# Designing a nanobody against 8-oxo-dGTP diphosphatase

The starting design is a nanobody (VHH) that meets its target, 8-oxo-dGTP diphosphatase from Actinomycetes, with all three CDR loops and part of its framework. Every structure and binding outcome here is computed, and none is measured.

Target sequence: MTAHHDVAGVPVRGTAVLVGHRLPERRWYPDVWDLPGGHVEPGEDEPAALARELREEVGVVPRGPAPLARLEDGELCLSLRGVRAWDGEPRNLQPHEHDELRCVTAAGLPGLRLAHPACVGVLQRAVAGGG

Starting nanobody: QVQLQESGGGLVQPGGSLRLSCAASGFTFSFFWMSWVRQAPGEGREWVSTILYEDGPPYYADSVKGRFTIARDNVKNTLYLLMDSLKSDDTAVYYCARIYIFSPEPDYWGQGTQVTVSS

The two are predicted to dock like this:
Amino acid sequence: MTAHHDVAGVPVRGTAVLVGHRLPERRWYPDVWDLPGGHVEPGEDEPAALARELREEVGVVPRGPAPLARLEDGELCLSLRGVRAWDGEPRNLQPHEHDELRCVTAAGLPGLRLAHPACVGVLQRAVAGGG
Amino acid sequence: QVQLQESGGGLVQPGGSLRLSCAASGFTFSFFWMSWVRQAPGEGREWVSTILYEDGPPYYADSVKGRFTIARDNVKNTLYLLMDSLKSDDTAVYYCARIYIFSPEPDYWGQGTQVTVSS
């Protein structure tokens, strides 16, 4: 039924979220920032897919990612998971796909062109930490 | 099943205006980024404008900023490009394109509509 089942992580350290600047091969859209993530493969659940994508894209192993937001619409299911702990230091392991990783505070988020539909508000809540 | 059909192209004098439309069907229109991309004879494709969501801000290439306006109508499943102050350099086939957020490029294109700006 679902043509697209995707997961993305919202990695939070302190008051900042880690985002990546997408490096389009040809500019079909404006400069955008996105979250690490990708497709949930057959036989994976969402935490397993997120762990694989974080390891592949940024070289970290998440500990205890938790549901943060979910967008569903017939053919689409995008799960956003908060990631407040991980092993390793983030590195840009997919330089063909992103040219920069950046930690951005809640004040900086409105200045970014975000790719994900779970927009500035969801990320600001994640950074605020429930305070 | 996915269909994108552009219309509204034609021949116009410099300084003139045109309104392009792109009728979409076969998918949930409101969940996709929609773009206009153009291709002049003998050239590569050039991004023109993108609108992320109905309530999202529009974005424009520097070459068209201030002259073109992108809009979408999620009730009619239609994307628009309002082109004012047209110049000969705007002559191209204009394509409507759909972009999925985990795709490195558009995943579906329309057939295109010809815009010709000539005195």

Numbering runs sequentially along each chain rather than following an antibody scheme.

In the starting pose, CDR1 lies against target strand residues L71, D73 and L76, while CDR2 reaches target P30, R113 and P117. CDR3 stretches from target H4 and D6 to the loop bearing target W28 and Y29. The nanobody's framework residues V37, R45, W47 and W109 gather around that same tryptophan.

Each candidate is made from the running best and compared with it, beginning with the starting design. Substitutions carry forward only when a candidate becomes the new running best.

## 1. Y53F

Binder Y53, in CDR2, rests against target P117, and phenylalanine removes its hydroxyl. The substitution is predicted to leave binding about the same. The candidate cannot be placed reliably on the target, so we can infer only that the hydroxyl adds little in this design.

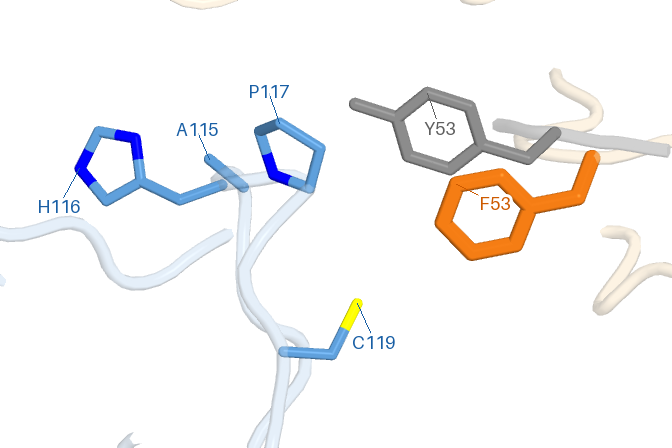
Y53F laid onto the earlier pose near target H116 and P117, with the old side chain gray, the new one orange and target residues blue. These views use one predicted model apiece and draw its polar contacts as dashes; the text follows the consensus of the predictions, so the two can differ.

## 2. F31K+P104Y

Binder F31, in CDR1, covers target L71, D73 and L76, while P104, in CDR3, only grazes target W28 and Y29. Predicted binding hardly changes. The pose is too uncertain to show what either new side chain does, or whether their effects cancel.

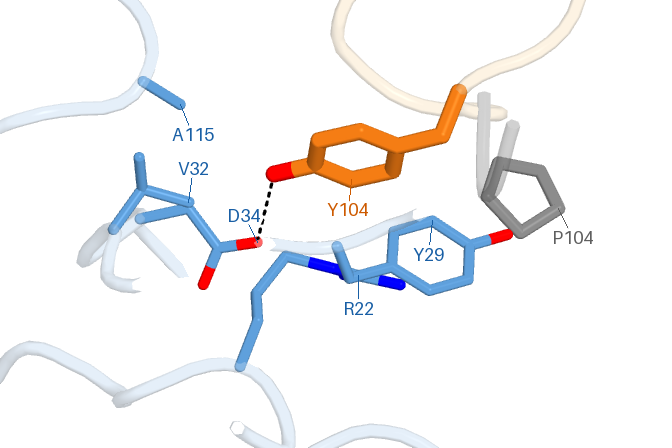
P104Y beside target R22, Y29, V32, D34 and A115.

## 3. F31H+E105V

Histidine replaces binder F31 over target L71, D73 and L76, and valine replaces CDR3's E105 against target W28. The pair is predicted to make little difference to binding.

The pose shifts, leaving binder H31 just brushing target H116 and P117, while V105 stays on target W28. Binder Y53 gains target L114 and A115, but T28 stops leaning on target D73. Gains and losses may balance.

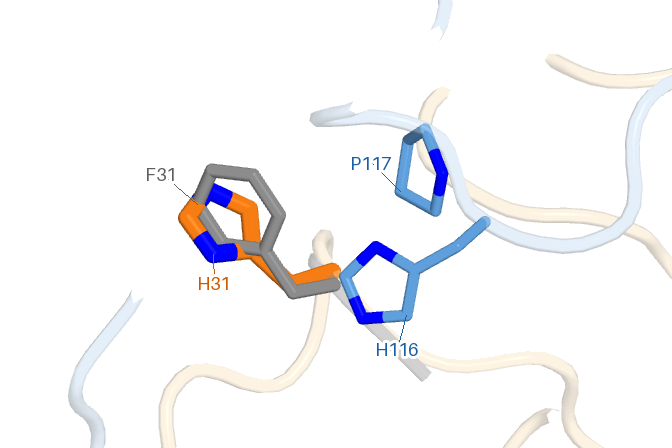
F31H near target H116 and P117, with the old binder laid onto the new pose.

## 4. Y53H+I101H

Binder Y53 touches target P117. In CDR3, I101 touches target A115 and hydrogen-bonds through its backbone to target R22. With histidine at both positions, binding is predicted to stay roughly level. No dependable pose emerges, and the two effects cannot be separated.

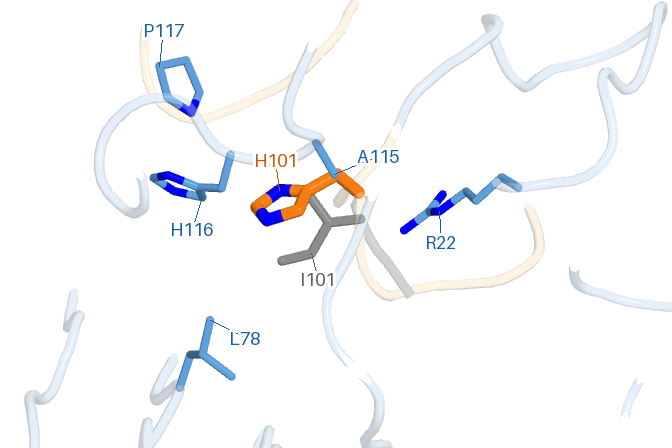
I101H among target R22, L78, A115, H116 and P117.

## 5. T28H

Binder T28, in CDR1, sits against target D73 and hydrogen-bonds to it. Histidine here leaves predicted binding essentially unchanged. It preserves both interactions, which suggests that either polar side chain can serve this carboxylate.

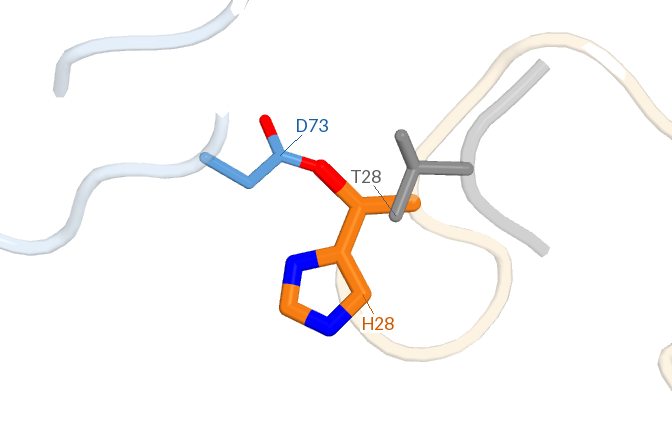
T28H next to target D73.

## 6. F31L

Leucine replaces the ring of binder F31, which lies across target L71, D73 and L76. This is predicted neither to boost nor to diminish binding appreciably. The smaller side chain keeps target D73 and L76 but loses L71, so phenylalanine's extra reach seems to be worth little.

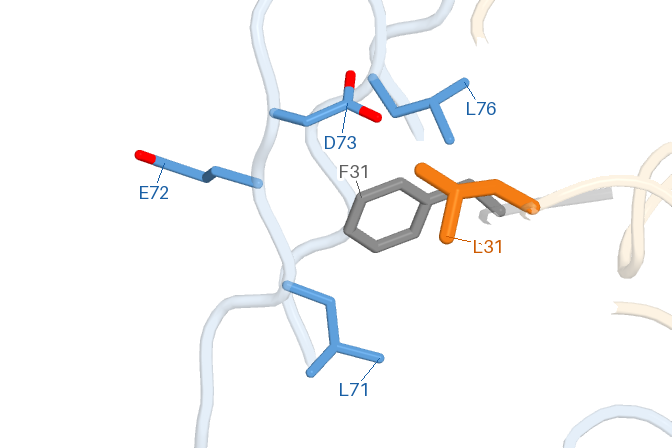
F31L facing target L71, E72, D73 and L76.

## 7. F31W+L52I

Binder F31, on target L71, D73 and L76, grows to tryptophan. In CDR2, L52, which scarcely reaches target L114, becomes isoleucine. Together they are predicted to boost binding, and this candidate becomes the running best.

Binder W31 keeps the old contacts and adds target E72, while I52 settles against target P30 and P117. Its neighbour Y53 now hydrogen-bonds to the backbone of target L114. A broader ring and a differently branched aliphatic side chain may both improve the fit, but neither can be credited alone.

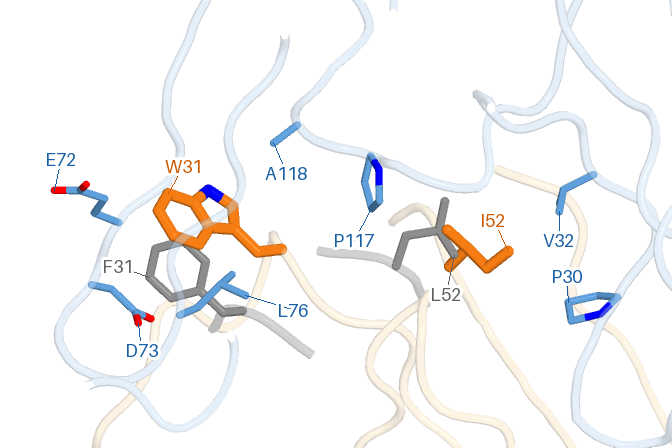
F31W+L52I with target P30, E72, D73, L76 and P117.

## 8. I99V

In the running best, CDR3's I99 leans on target W28. Shortening it to valine has no clear effect on predicted binding. The valine makes no lasting contact with the target, so this packing appears dispensable in the present design.

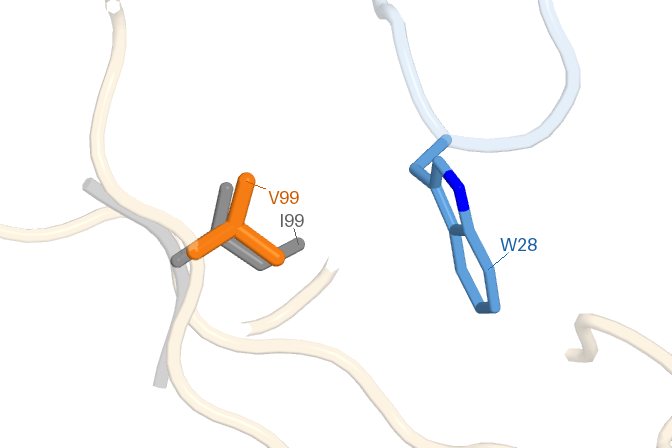
I99V beside target W28.

## 9. G56W+F102Y

Binder G56, in CDR2, skims target R113, and F102, in CDR3, lies against target D6, G37 and G38. Enlarging both is predicted to leave binding much as it is.

Binder W56 reaches target G111 and R113, Y102 meets target D6 and L78, and binder Y59 gains a hydrogen bond to target R113. New contacts evidently need not bring a predicted benefit.

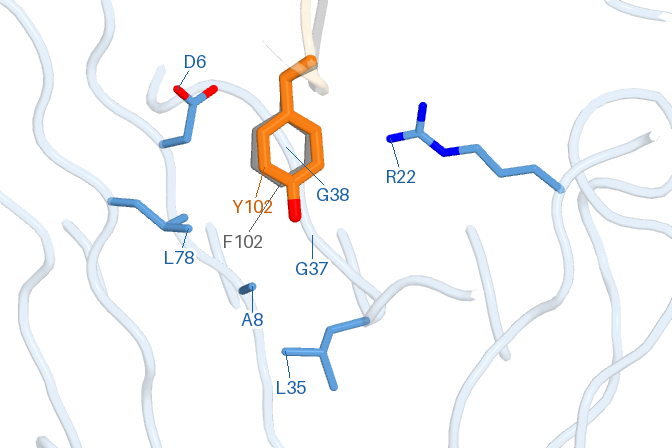
F102Y surrounded by target D6, G37, G38 and L78.

## 10. Y100V+D107H

Both positions lie in CDR3. Binder Y100 nestles against target H4, D6 and L76 and hydrogen-bonds to D6. Binder D107 hydrogen-bonds to target H4, although it sits near the like charge of target E75. This pair is predicted to diminish binding sharply.

The new pose is unreliable. Valine has neither tyrosine's ring nor its hydroxyl, and histidine lacks the carboxylate, so a weaker hold around target H4 and D6 is plausible. Either substitution could be responsible.

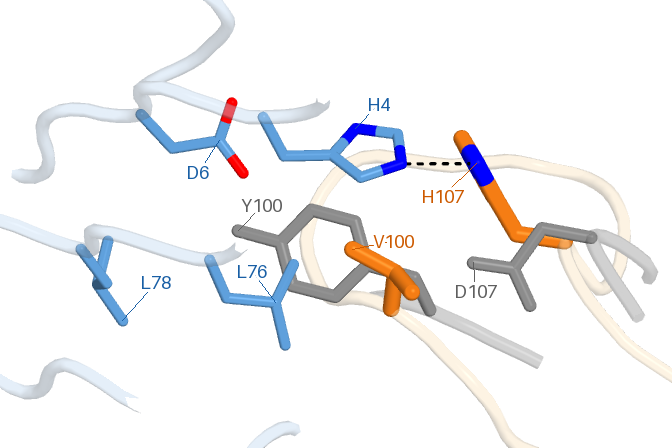
Y100V+D107H near target H4, D6, L76 and L78.

## 11. W31N+G56S

Binder W31 spans target L71, E72, D73 and L76, whereas G56 lightly touches target R113. Changing them to asparagine and serine is predicted to diminish binding. Without a trustworthy pose, loss of the broad indole surface is a reasonable guess at the cause, though the serine may contribute.

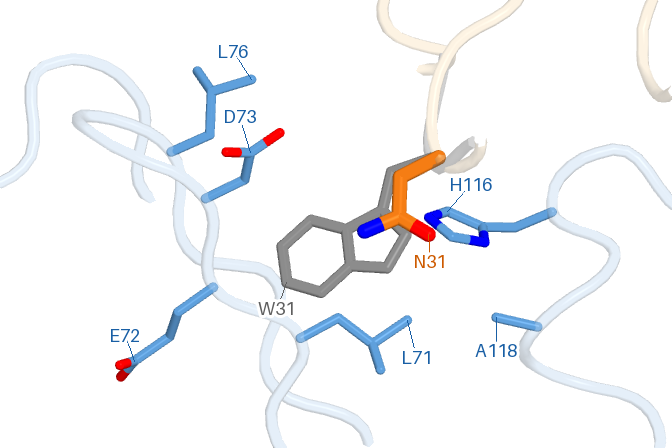
W31N with target L71, E72, D73, L76, H116 and A118.

## 12. F27V+I52V

Binder F27, in CDR1, makes only glancing contact with target D73 and E75, and I52 rests on target P30 and P117. With valine at both sites, predicted binding holds about steady.

Neither valine engages the target consistently. The pose moves, and binder Y53 loses its bond to target L114. New hydrogen bonds may compensate, from binder S30 to target D73 and from binder S35 to the backbone of target W28.

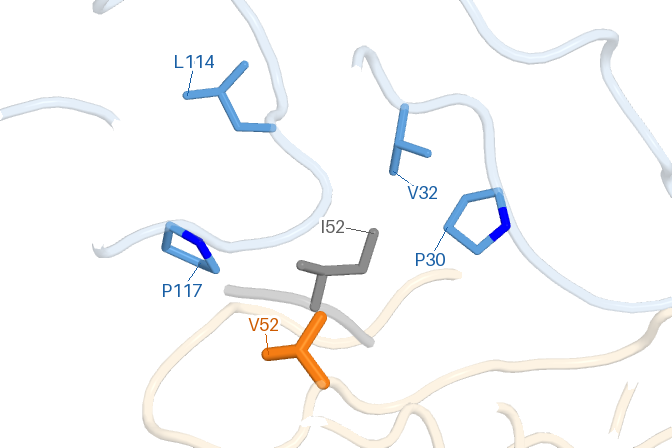
I52V near target P30, V32, L114 and P117.

## 13. W31R

Arginine puts a positive charge where binder W31 covers target L71, E72, D73 and L76. The substitution is predicted to diminish binding.

Binder R31 forms a salt bridge with target D73 but gives up the rest of that patch, and binder Y53 loses its bond to target L114. Despite its acidic residues, this surface seems to reward tryptophan's broad coverage more than a charge pair.

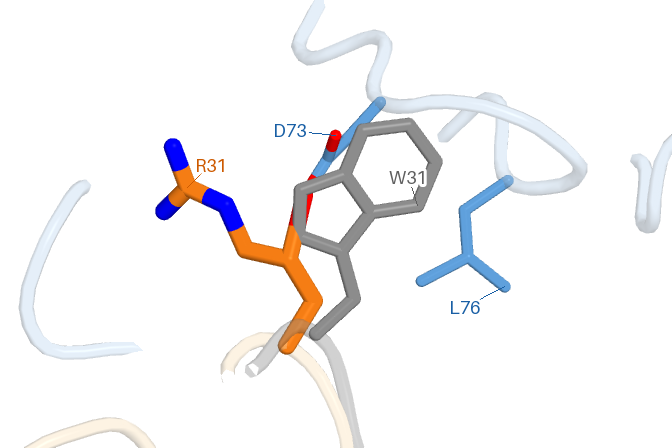
W31R by target D73 and L76, with the old binder laid onto the new pose.

## 14. I101H

Binder I101 now touches target A115 and H116, with its backbone bonded to target R22. Histidine is predicted to boost binding, and I101H joins F31W+L52I in the running best.

Binder H101 keeps the same partners, so its own contacts do not explain the gain. A new salt bridge between binder D55 and target R113 may help. Candidate 4 carries this substitution without benefit, but alongside Y53H and in a different background.

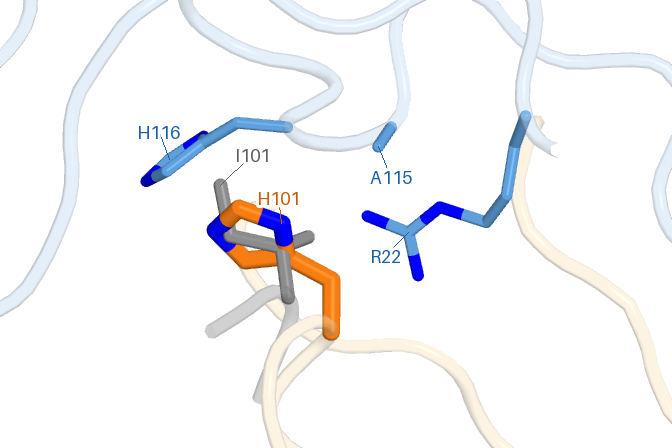
I101H against target R22, A115 and H116.

## 15. Y53F

Binder Y53 now lies against target R113 and P117 and hydrogen-bonds to the backbone of target L114. Removing its hydroxyl is predicted to diminish binding.

Binder F53 retains only target P117, and binder G56 loses a backbone bond to target R113. Compare candidate 1, where the tyrosine has no hydrogen bond to the target to lose. The hydroxyl probably matters once it has a partner.

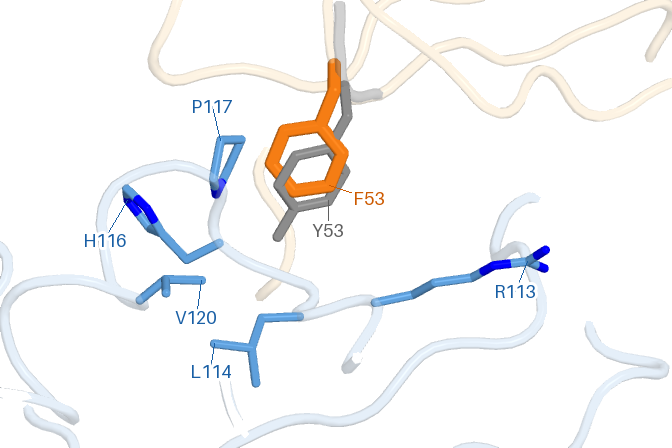
Y53F alongside target R113, L114, H116 and P117.

## 16. W33L+F102G

Binder W33, in CDR1, contacts target R22, W28, P30, V32 and A115, and hydrogen-bonds to the backbone of that alanine. Binder F102 rests on target D6. Shrinking both is predicted to boost binding greatly, and the pair is carried into the running best.

The nanobody shifts. Binder L33 fits against target W28 and Y29 and makes a backbone hydrogen bond to the latter, while G102 hardly meets target H4 and D6. Binder S35, W47 and I52 gain contacts with target W28, R27 and Y29, respectively. Less bulk may let this target loop seat better, though the credit belongs to the pair.

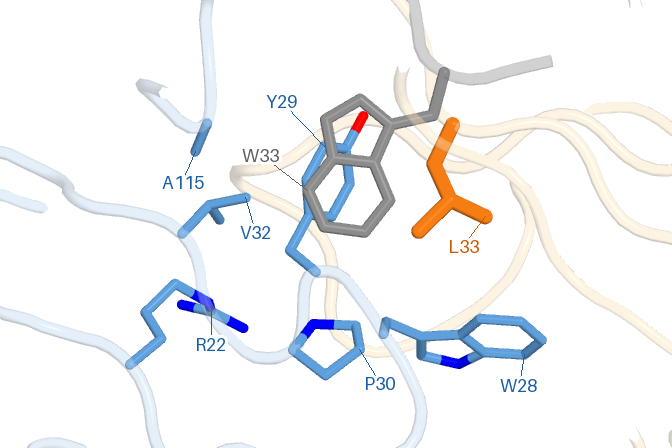
W33L among target R22, W28, Y29, P30, V32 and A115.

## 17. F32Y+G102F

Binder F32, in CDR1, touches target L76 and receives a hydroxyl. Binder G102, at the fringe of target H4 and D6, returns to phenylalanine. Binding is predicted to remain about the same.

Binder Y32 adds a hydrogen bond to target D73, and F102 covers target D6, G37, G38 and L78, while H101 loses target H116. Tolerance of the restored ring hints that W33L matters more in candidate 16, but F32Y prevents a clean test.

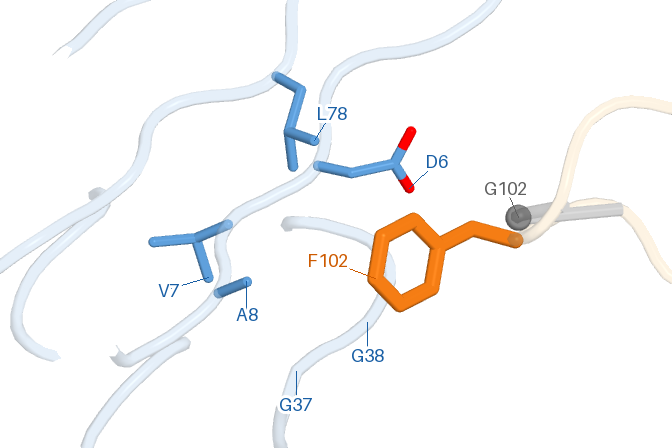
G102F beside target D6, G37, G38 and L78.

## 18. F27K+S103Q

Binder F27 only brushes target D73, and S103, in CDR3, hydrogen-bonds to target H4. Lysine and glutamine here are predicted to diminish binding severely.

Binder K27 finds no stable partner on the target, while Q103 keeps the bond to target H4 and also leans on it. Elsewhere, binder T28 loses its backbone bond to target D73 and H101 loses target H116, but R98 gains a salt bridge with target D73. These mixed changes do not explain so large a drop. One untested possibility is that lysine unsettles CDR1 where hydrophobic phenylalanine or valine does not.

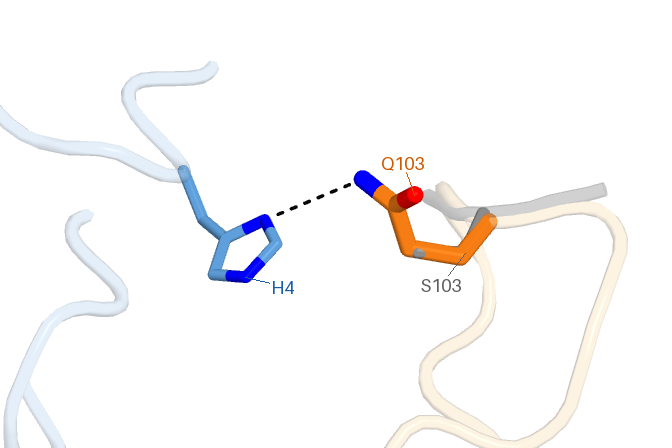
S103Q next to target H4.

## The final design and what the target wants

The overall best is candidate 16, which carries F31W+W33L+L52I+I101H+F102G. Its interface is modelled with confidence, and these substitutions together are predicted to boost binding greatly over the start.

Final nanobody: QVQLQESGGGLVQPGGSLRLSCAASGFTFSWFLMSWVRQAPGEGREWVSTIIYEDGPPYYADSVKGRFTIARDNVKNTLYLLMDSLKSDDTAVYYCARIYHGSPEPDYWGQGTQVTVSS

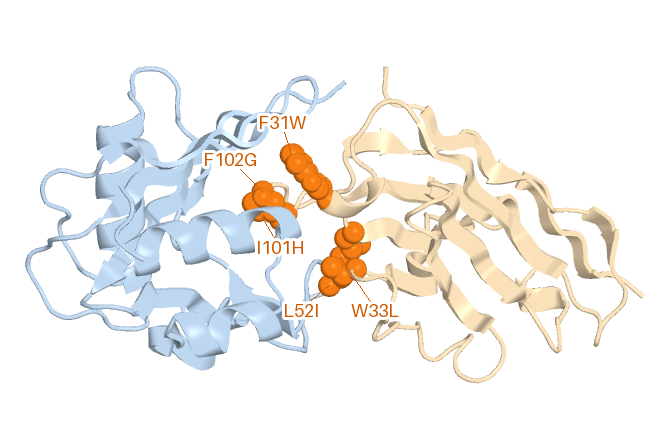
The final complex, with the target pale blue, the binder pale orange and side chains that differ from the start as orange spheres.

The predictions favor a broad aromatic side chain at binder position 31, where tryptophan covers target L71, E72, D73, H116 and A118. They also favor hydrophobic packing around target W28 and Y29, supplied by binder L33, W47, I52, I99 and P106 and supported by backbone hydrogen bonds. Leucine at binder position 33 is favored together with glycine at 102, although 102 appears to accept larger residues too.

Polar groups appear to help where they have partners. Tyrosine is preferred at binder position 53, bonding to the backbone of target L114, while nearby D55 pairs with target R113. Histidine is favored at binder position 101, against target Y29 and H116. Binder Y100 and S103 hydrogen-bond to target D6 and H4, respectively, and binder T28 to target D73.

The predictions argue against trading binder W31 for arginine or stripping the hydroxyl from a bonded Y53. They also disfavor W31N+G56S and, most strongly, Y100V+D107H and F27K+S103Q, each tested only as a pair.